# Minibinder design against a Novosphingobium AlpA-family transcriptional regulator

Target sequence (possibly a single domain of the regulator): METIDKPWAGLPATGPLLRPKAAAEYLGCSVSAYYASAARGELPAFIKMGRGHFGSVAVPRPWLDAVIAARVNGGAI

Starting binder, 90 residues: SYEKYFEMHSNMLEKAKTKKEIMEVHEKYSRFFIRELAKMEAGRKHLRDVKKFRRDVREIIKKRSFASALKAANIFLGYLAEVFDEVESQ

In silico complex, binder last:
């Protein structure tokens, strides 16, 4: 019930990883726009990829593909 | 180094038990980071976006659940860390 709101819910954190700049470019938006959308729950939050300072974050590309697919299907309906 | 301030901010968010506490932490640390960013020449180009996002998070904290508010505040912290990392690498 609650998991239907987010297209990436239930997907494993695997597959090709995109760093913030690449993730934003993949969606055609700015890095700041990506983070703002993520804060609203519209895009997946970046995850830490290892130990170190805060700059080591990425998002699995399949999670973004799920968002794109949901937008296309929603627009077609 | 700003790493300790990011750690302090993160720790205070982790301890927050109410949206009021999340708001207090968000307002305090974001004010500090914005002031520090404004002191750096390379940081000034980010101020408009950081200030807008700060306001957006404030609205999320006011209007949404505790869980959503905490998540939004942590995402904002991650964005700030990315900005500072970029600025300090220049």
């Amino acid at each position: 019930m609650e998991t239907i709101d987010k297209p990436w819910a239930g997907l494993p954190a695997t597959g090709p990883l995109l760093r913030p700049k690449a993730a934003a470019e993949y969606l055609g938006c700015s890095v700041s726009a990506y983070y703002a959308s993520a804060a609203r729950g519209e895009l997946p939050a970046f995850i830490k990829m290892g130990r170190g300072h805060f700059g080591s974050v990425a998002v699995p590309r399949p999670w973004l593909d799920a968002v794109i697919a949901a937008r296309v299907n929603g627009g077609a309906i | 180094s700003y790493e300790k301030y990011f750690e302090m901010h993160s720790n205070m968010l982790e301890k927050a038990k109410t949206k009021k506490e999340i708001m207090e932490v968000h307002e305090k640390y974001s004010r500090f980071f914005i002031r520090e960013l404004a002191k750096m020449e390379a940081g000034r180009k980010h101020l408009r976006d950081v200030k807008k996002f700060r306001r957006d998070v404030r609205e999320i904290i006011k209007k949404r659940s505790f869980a959503s508010a905490l998540k939004a505040a942590n995402i904002f912290l991650g964005y700030l860390a990315e900005v500072f990392d970029e600025v300090e690498s220049q």

The site comprised a helical face of the target and a nearby loop. Binder helices 3 and 4 lay across the face, from target S32 and Y35 to A39 and R40, and binder R64 hydrogen-bonded to the backbone of target R40. Binder helices 1 and 4 met target F54 in the loop.

All structures and effects described here came from computational prediction, and none was measured. Each step mutated the binder of the baseline, meaning the best design up to that point.

## 1. I60T

Binder I60, in helix 3, rested against target A39 and R40. Carrying I60T, the complex was predicted to be far less stable than the baseline, and the mutation was dropped. The binder could no longer be placed on the target with confidence. Threonine is shorter and more polar, so it probably made a poor cover for the alanine methyl group and the hydrocarbon stem of the arginine.

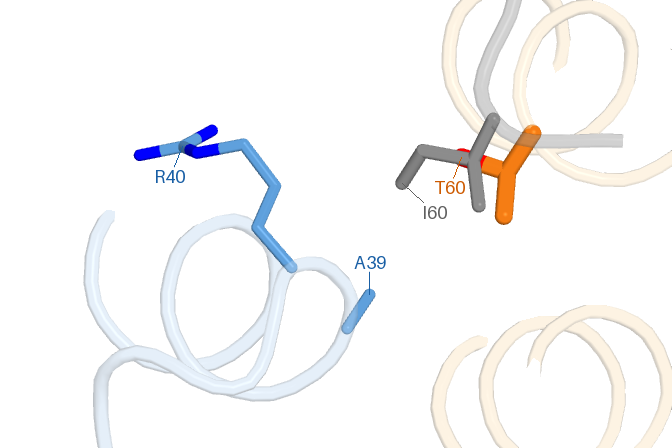
Binder I60T beside target A39 and R40, with the old side chain in gray, the new one in orange and target residues in blue. In every panel, a dashed line is a polar contact in that particular model; a bond that most other predictions lack is treated as absent in the text.

## 2. A81R

Binder A81, in helix 4, touched target F54. The A81R variant was predicted to bind worse and was set aside. Arginine found no lasting partner, and binder F6 also lost its contact with F54. A long, charged side chain may have crowded the space that alanine left for the target's ring.

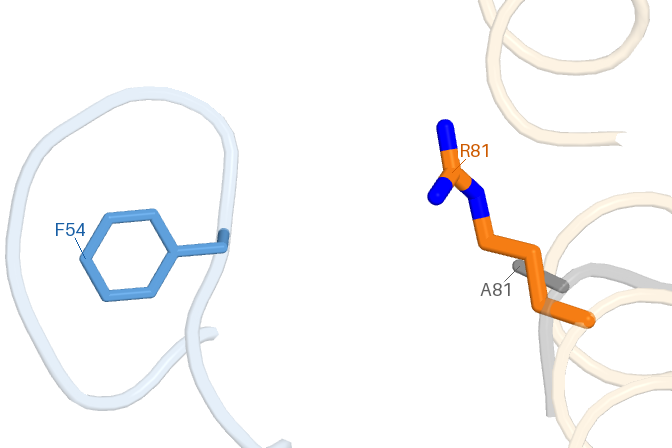
Binder A81R near target F54.

## 3. Y5E

Binder Y5, in helix 1, had no consistent contact with the target. When introduced into this binder, Y5E improved predicted binding, and the variant became the baseline. Glutamate stayed off the target too, but binder S10 and L77 now met target F54. The effect was presumably indirect, perhaps a shift in how helix 1 sat against helix 4.

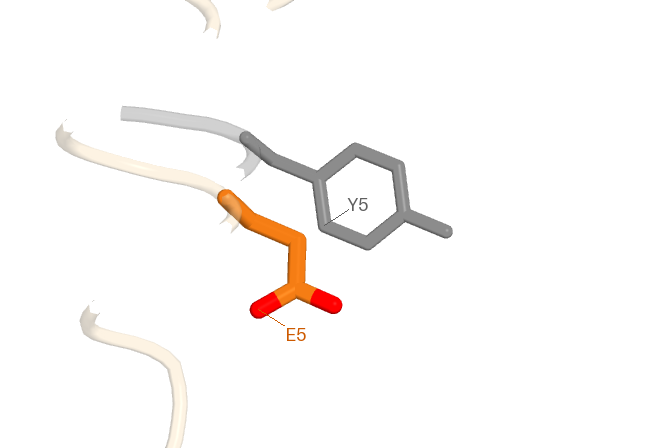
Binder Y5E, with no target residue near enough to be drawn.

## 4. I60A

This step replaced binder I60, the neighbor of target A39 and R40, with alanine. The modelled complex appeared far less stable than the baseline, so isoleucine stayed. As with threonine, no reliable binding arrangement emerged. Because alanine adds no polar group, the two results together suggested that the position needed hydrophobic bulk.

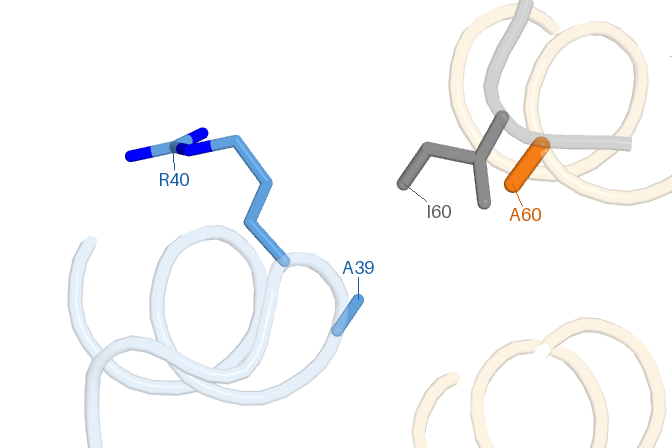
Binder I60A beside target A39 and R40.

## 5. E82Y

Binder E82, in helix 4, lay against target P20. The E82Y variant was predicted to bind better and became the baseline, with Y5E retained. Tyrosine kept the P20 contact and extended to target K21, V31 and Y35, while binder E86 formed a salt bridge with K21. A broad ring probably suited this largely nonpolar patch better than a carboxylate, which is costly to remove from water.

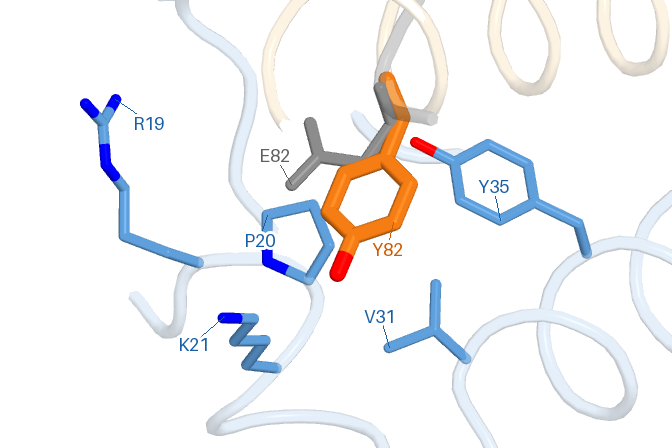
Binder E82Y among target R19, P20, K21, V31 and Y35.

## 6. D85T

Binder D85, in helix 4, only grazed target G55. D85T had no clear effect on predicted binding and was not kept. Threonine made no persistent contact, suggesting that the aspartate contributed little in this baseline.

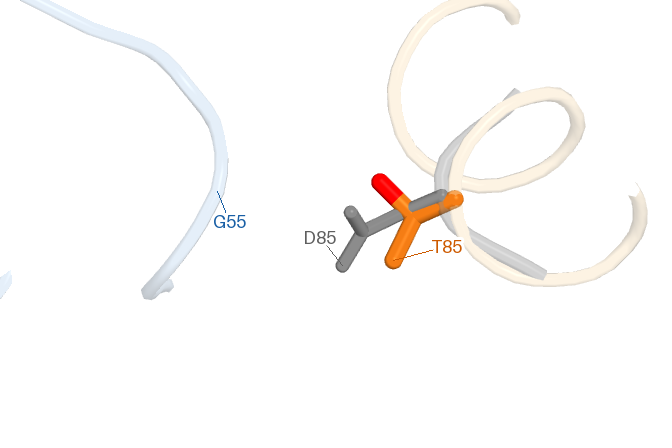
Binder D85T near target G55.

## 7. Y82F

Binder Y82 covered target P20, K21, V31 and Y35. With Y82F, the computed complex appeared about as stable as the baseline, which kept its tyrosine. Phenylalanine reached the same residues, so the ring seemed to matter more than the hydroxyl group.

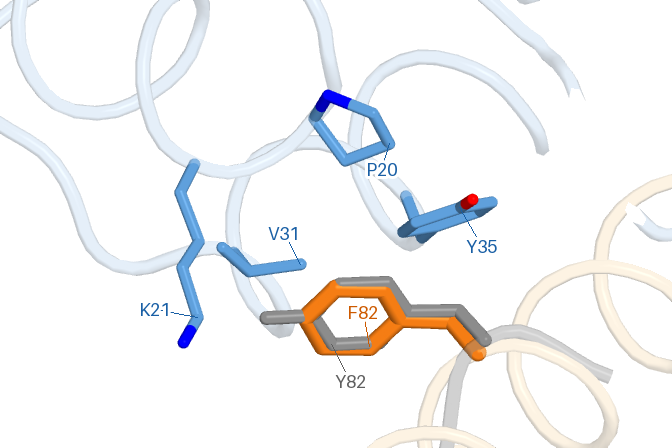
Binder Y82F with target P20, K21, V31 and Y35.

## 8. I75T and E86Y

In binder helix 4, I75 sat among target Y35, A38, A39 and A45, and E86 formed the salt bridge with target K21. The variant carrying I75T and E86Y was predicted to bind worse, and neither mutation was kept.

T75 held on to the helical residues but no longer reached A45. Y86 did not engage the target, and binder Y82 lost contact with K21. A thinner hydrophobic contact or the missing charge pair could each have been responsible, and this step could not separate them.

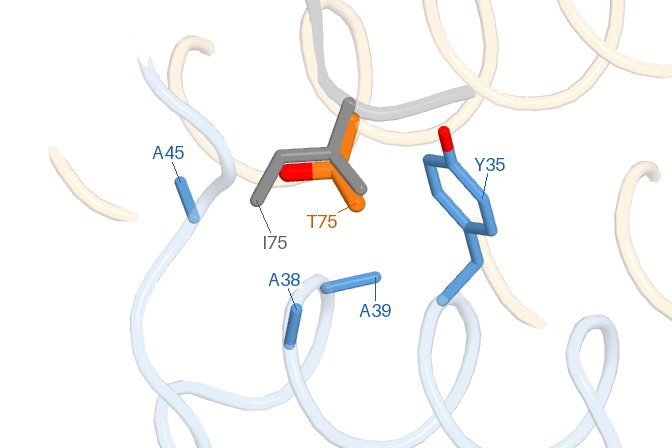
Binder I75T with target Y35, A38, A39 and A45.

## 9. E7H and Y82M

Binder E7, in helix 1, brushed target H53 and F54, while binder Y82 spanned target P20, K21, V31 and Y35. Introduced together, E7H and Y82M left predicted binding about the same, and the baseline stood.

M82 retained only V31 and Y35, and the salt bridge from binder E86 disappeared. Meanwhile, H7 settled against target F54, binder E3 hydrogen-bonded to the F54 backbone, and binder D85 hydrogen-bonded to target H53. Gains at the loop may have offset losses around K21, so methionine alone was not shown to equal tyrosine.

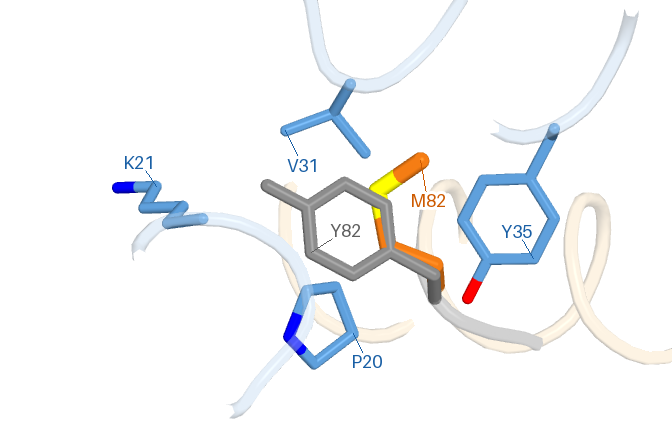
Binder Y82M with target P20, K21, V31 and Y35.

## 10. E3S

Binder E3, near the start of helix 1, made only a glancing contact with target G52. The modelled E3S complex looked about as stable as the baseline, and the mutation was not adopted. Serine had no regular partner on the target, but there had probably been little to lose.

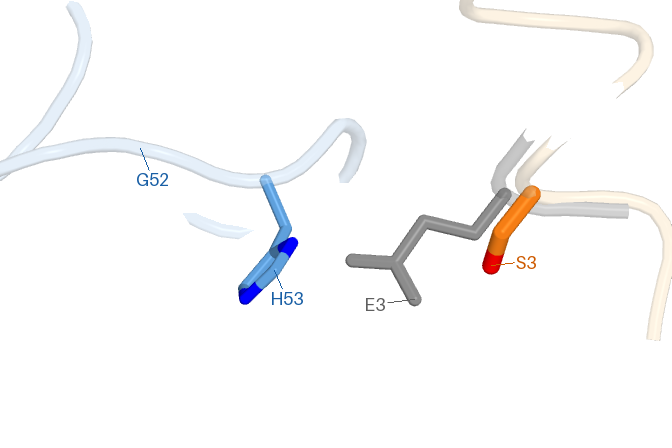
Binder E3S near target G52 and H53.

## 11. F53L and F76L

Binder F53, in helix 3, lay over target Y35, A36 and A39, whereas binder F76, in helix 4, had no sustained target contact. The variant with F53L and F76L was predicted to bind better, and both joined Y5E and E82Y in the baseline.

L53 touched Y35 and A36, and L76 remained off the target. Binder A72 lost target A39, and binder Y82 lost target Y35. At the loop, binder E3 gained a hydrogen bond to the target F54 backbone, and binder D85 gained one to target H53. The smaller side chains may have let the helices settle differently, though neither mutation could be credited alone. Those bonds had also appeared in step 9 without a net gain, so they were at most a partial explanation.

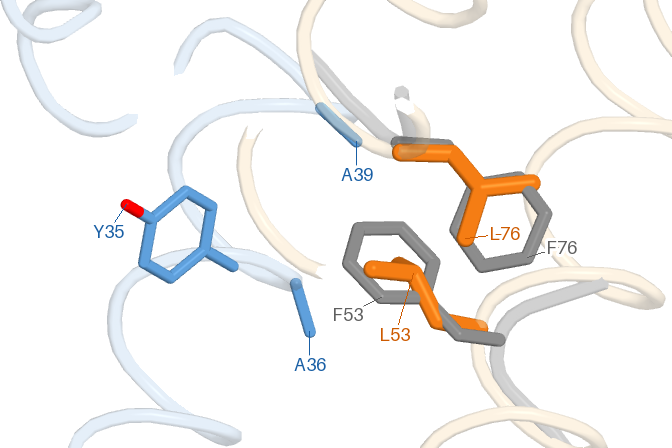
Binder F53L and F76L, shown with target Y35, A36 and A39.

## 12. Y82L

Binder Y82 now contacted target P20, K21 and V31. Y82L impaired predicted binding and was discarded. Leucine touched P20 and Y35 but missed K21 and V31. Farther away, binder E3 lost its hydrogen bonds to target H53 and the F54 backbone, and binder L77 separated from F54. Hydrophobicity alone seemed insufficient here, with short, branched leucine probably spanning the patch less well than a ring.

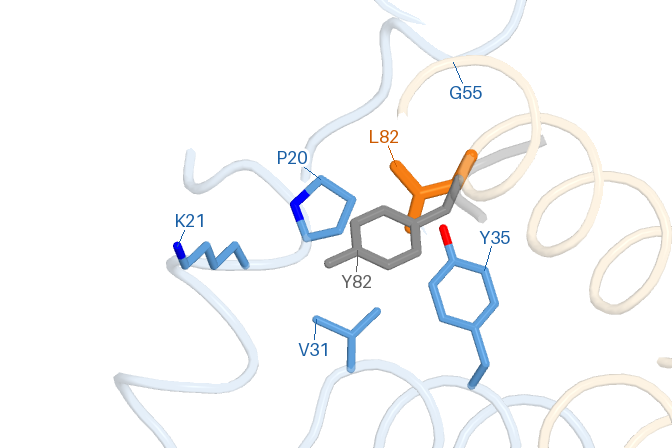
Binder Y82L with target P20, K21, V31, Y35 and G55.

## 13. Y79F

Binder Y79, in helix 4, leaned on target S32 and Y35. Carrying Y79F, the complex was computed to be about as stable as the baseline, and tyrosine was retained. Phenylalanine preserved these contacts, which suggested that this hydroxyl group was also dispensable.

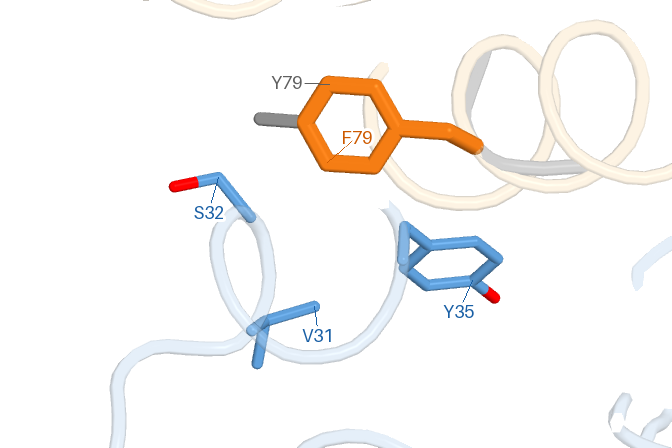
Binder Y79F with target V31, S32 and Y35.

## 14. S10D and D49L

Binder S10, in helix 1, touched target F54, and binder D49, in helix 3, touched target S32. The variant combining S10D and D49L was predicted to bind worse and was not carried forward.

L49 still met S32, but D10 made no stable contact. Binder E3 lost its packing against target H53 and its bond to the F54 backbone, and binder D85 lost its bond to H53. Since the losses clustered at the loop, a charge beside the F54 ring was a plausible cause, although D49L could not be excluded.

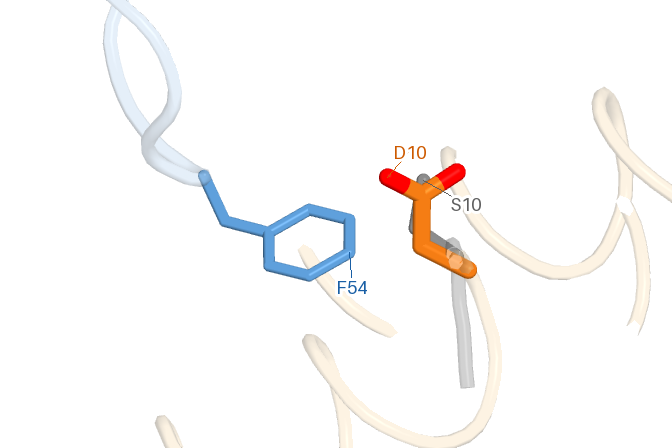
Binder S10D near target F54.

## 15. I75L

Binder I75 occupied the patch formed by target Y35, A38, A39 and A45. I75L made no appreciable difference to predicted binding, so the baseline was unchanged. Leucine reached the same residues, while binder Y79 gained target V31 and binder Y82 lost target K21. The patch apparently accepted either branching pattern in a nonpolar side chain of this size.

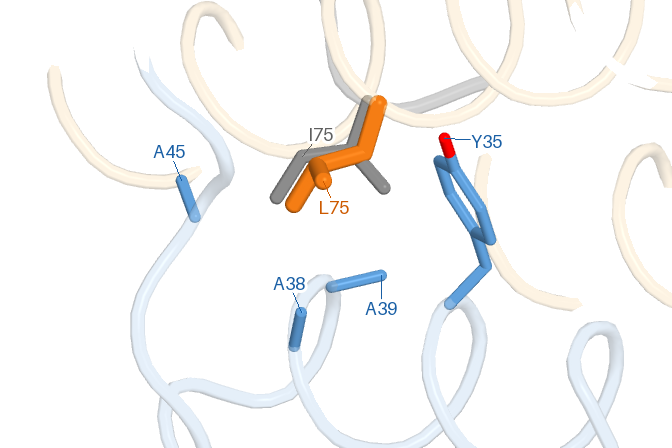
Binder I75L with target Y35, A38, A39 and A45.

## 16. L53H and Y79W

Binder L53 contacted target Y35 and A36, and binder Y79 contacted target S32 and Y35. With L53H and Y79W, the modelled complex appeared about as stable as the baseline, and neither was adopted.

The binder's new histidine kept the leucine's contacts and hydrogen-bonded to both the side chain and backbone of target S32. W79 added target V31, and binder Y82 regained target Y35, while binder D49 lost S32. The new hydrogen bonds may only have repaid the cost of burying a polar ring.

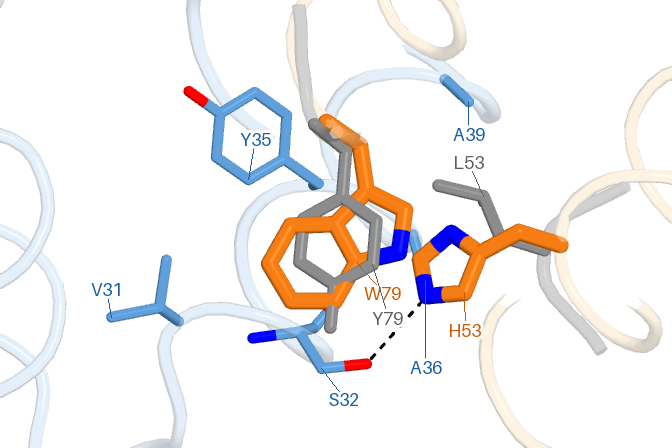
Binder L53H and Y79W with target V31, S32, Y35, A36 and A39.

## 17. F6I

Binder F6, in helix 1, sat against target F54. The F6I variant was predicted to bind worse and was dropped. Isoleucine still touched F54, and binder A72 regained target A39, but binder E3 lost its contacts with target H53 and its bond to the F54 backbone. The aromatic ring may have helped align helix 1 with the loop in a way that isoleucine could not.

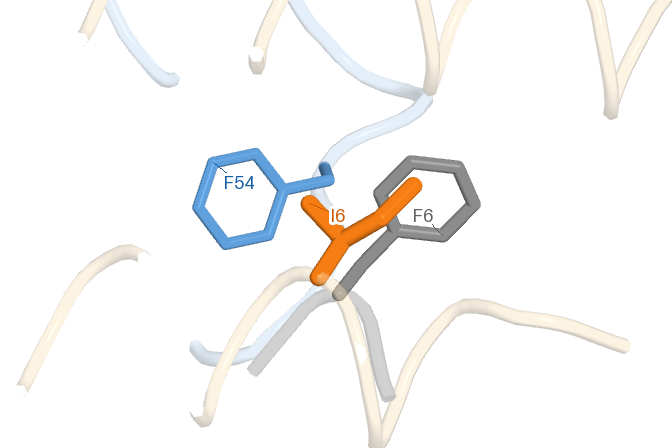
Binder F6I beside target F54.

## Final design

The best design was the baseline from step 11, carrying Y5E, F53L, F76L and E82Y. It was predicted to bind far better than the starting binder, and its interface was modelled with confidence.

Final binder: SYEKEFEMHSNMLEKAKTKKEIMEVHEKYSRFFIRELAKMEAGRKHLRDVKKLRRDVREIIKKRSFASALKAANILLGYLAYVFDEVESQ

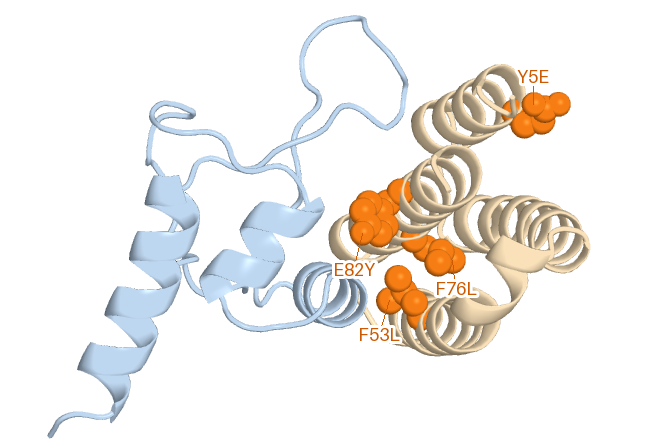
The final complex, with the target in pale blue, the binder in pale orange and side chains that differ from the start as orange spheres.

## What the target wanted from a binder

On the helical face, the predictions favored nonpolar bulk. Binder I60, over target A39 and R40, was the most sensitive position tested, and smaller replacements there should be avoided. Binder position 75 accepted isoleucine or leucine against target Y35, A38, A39 and A45. Tyrosine or phenylalanine served at binder position 79, beside target S32 and Y35, and at position 82, over target P20, K21 and V31, where glutamate and leucine did less well than tyrosine.

Around target F54, the predictions favored an aromatic ring at binder position 6 and small, uncharged residues at 81 and, less certainly, 10, with binder L77 alongside. Arginine at 81 and isoleucine at 6 were unfavorable, as was aspartate at 10 when paired with D49L.

Polar contacts bordered these patches, joining binder E3 and D85 to the target loop, binder E86 to target K21, and binder R64 to the target R40 backbone. Their individual value was not established, and extra hydrogen bonds did not always improve predicted binding. Positions off the interface also deserved attention, since the predictions favored glutamate over tyrosine at binder position 5, which did not contact the target.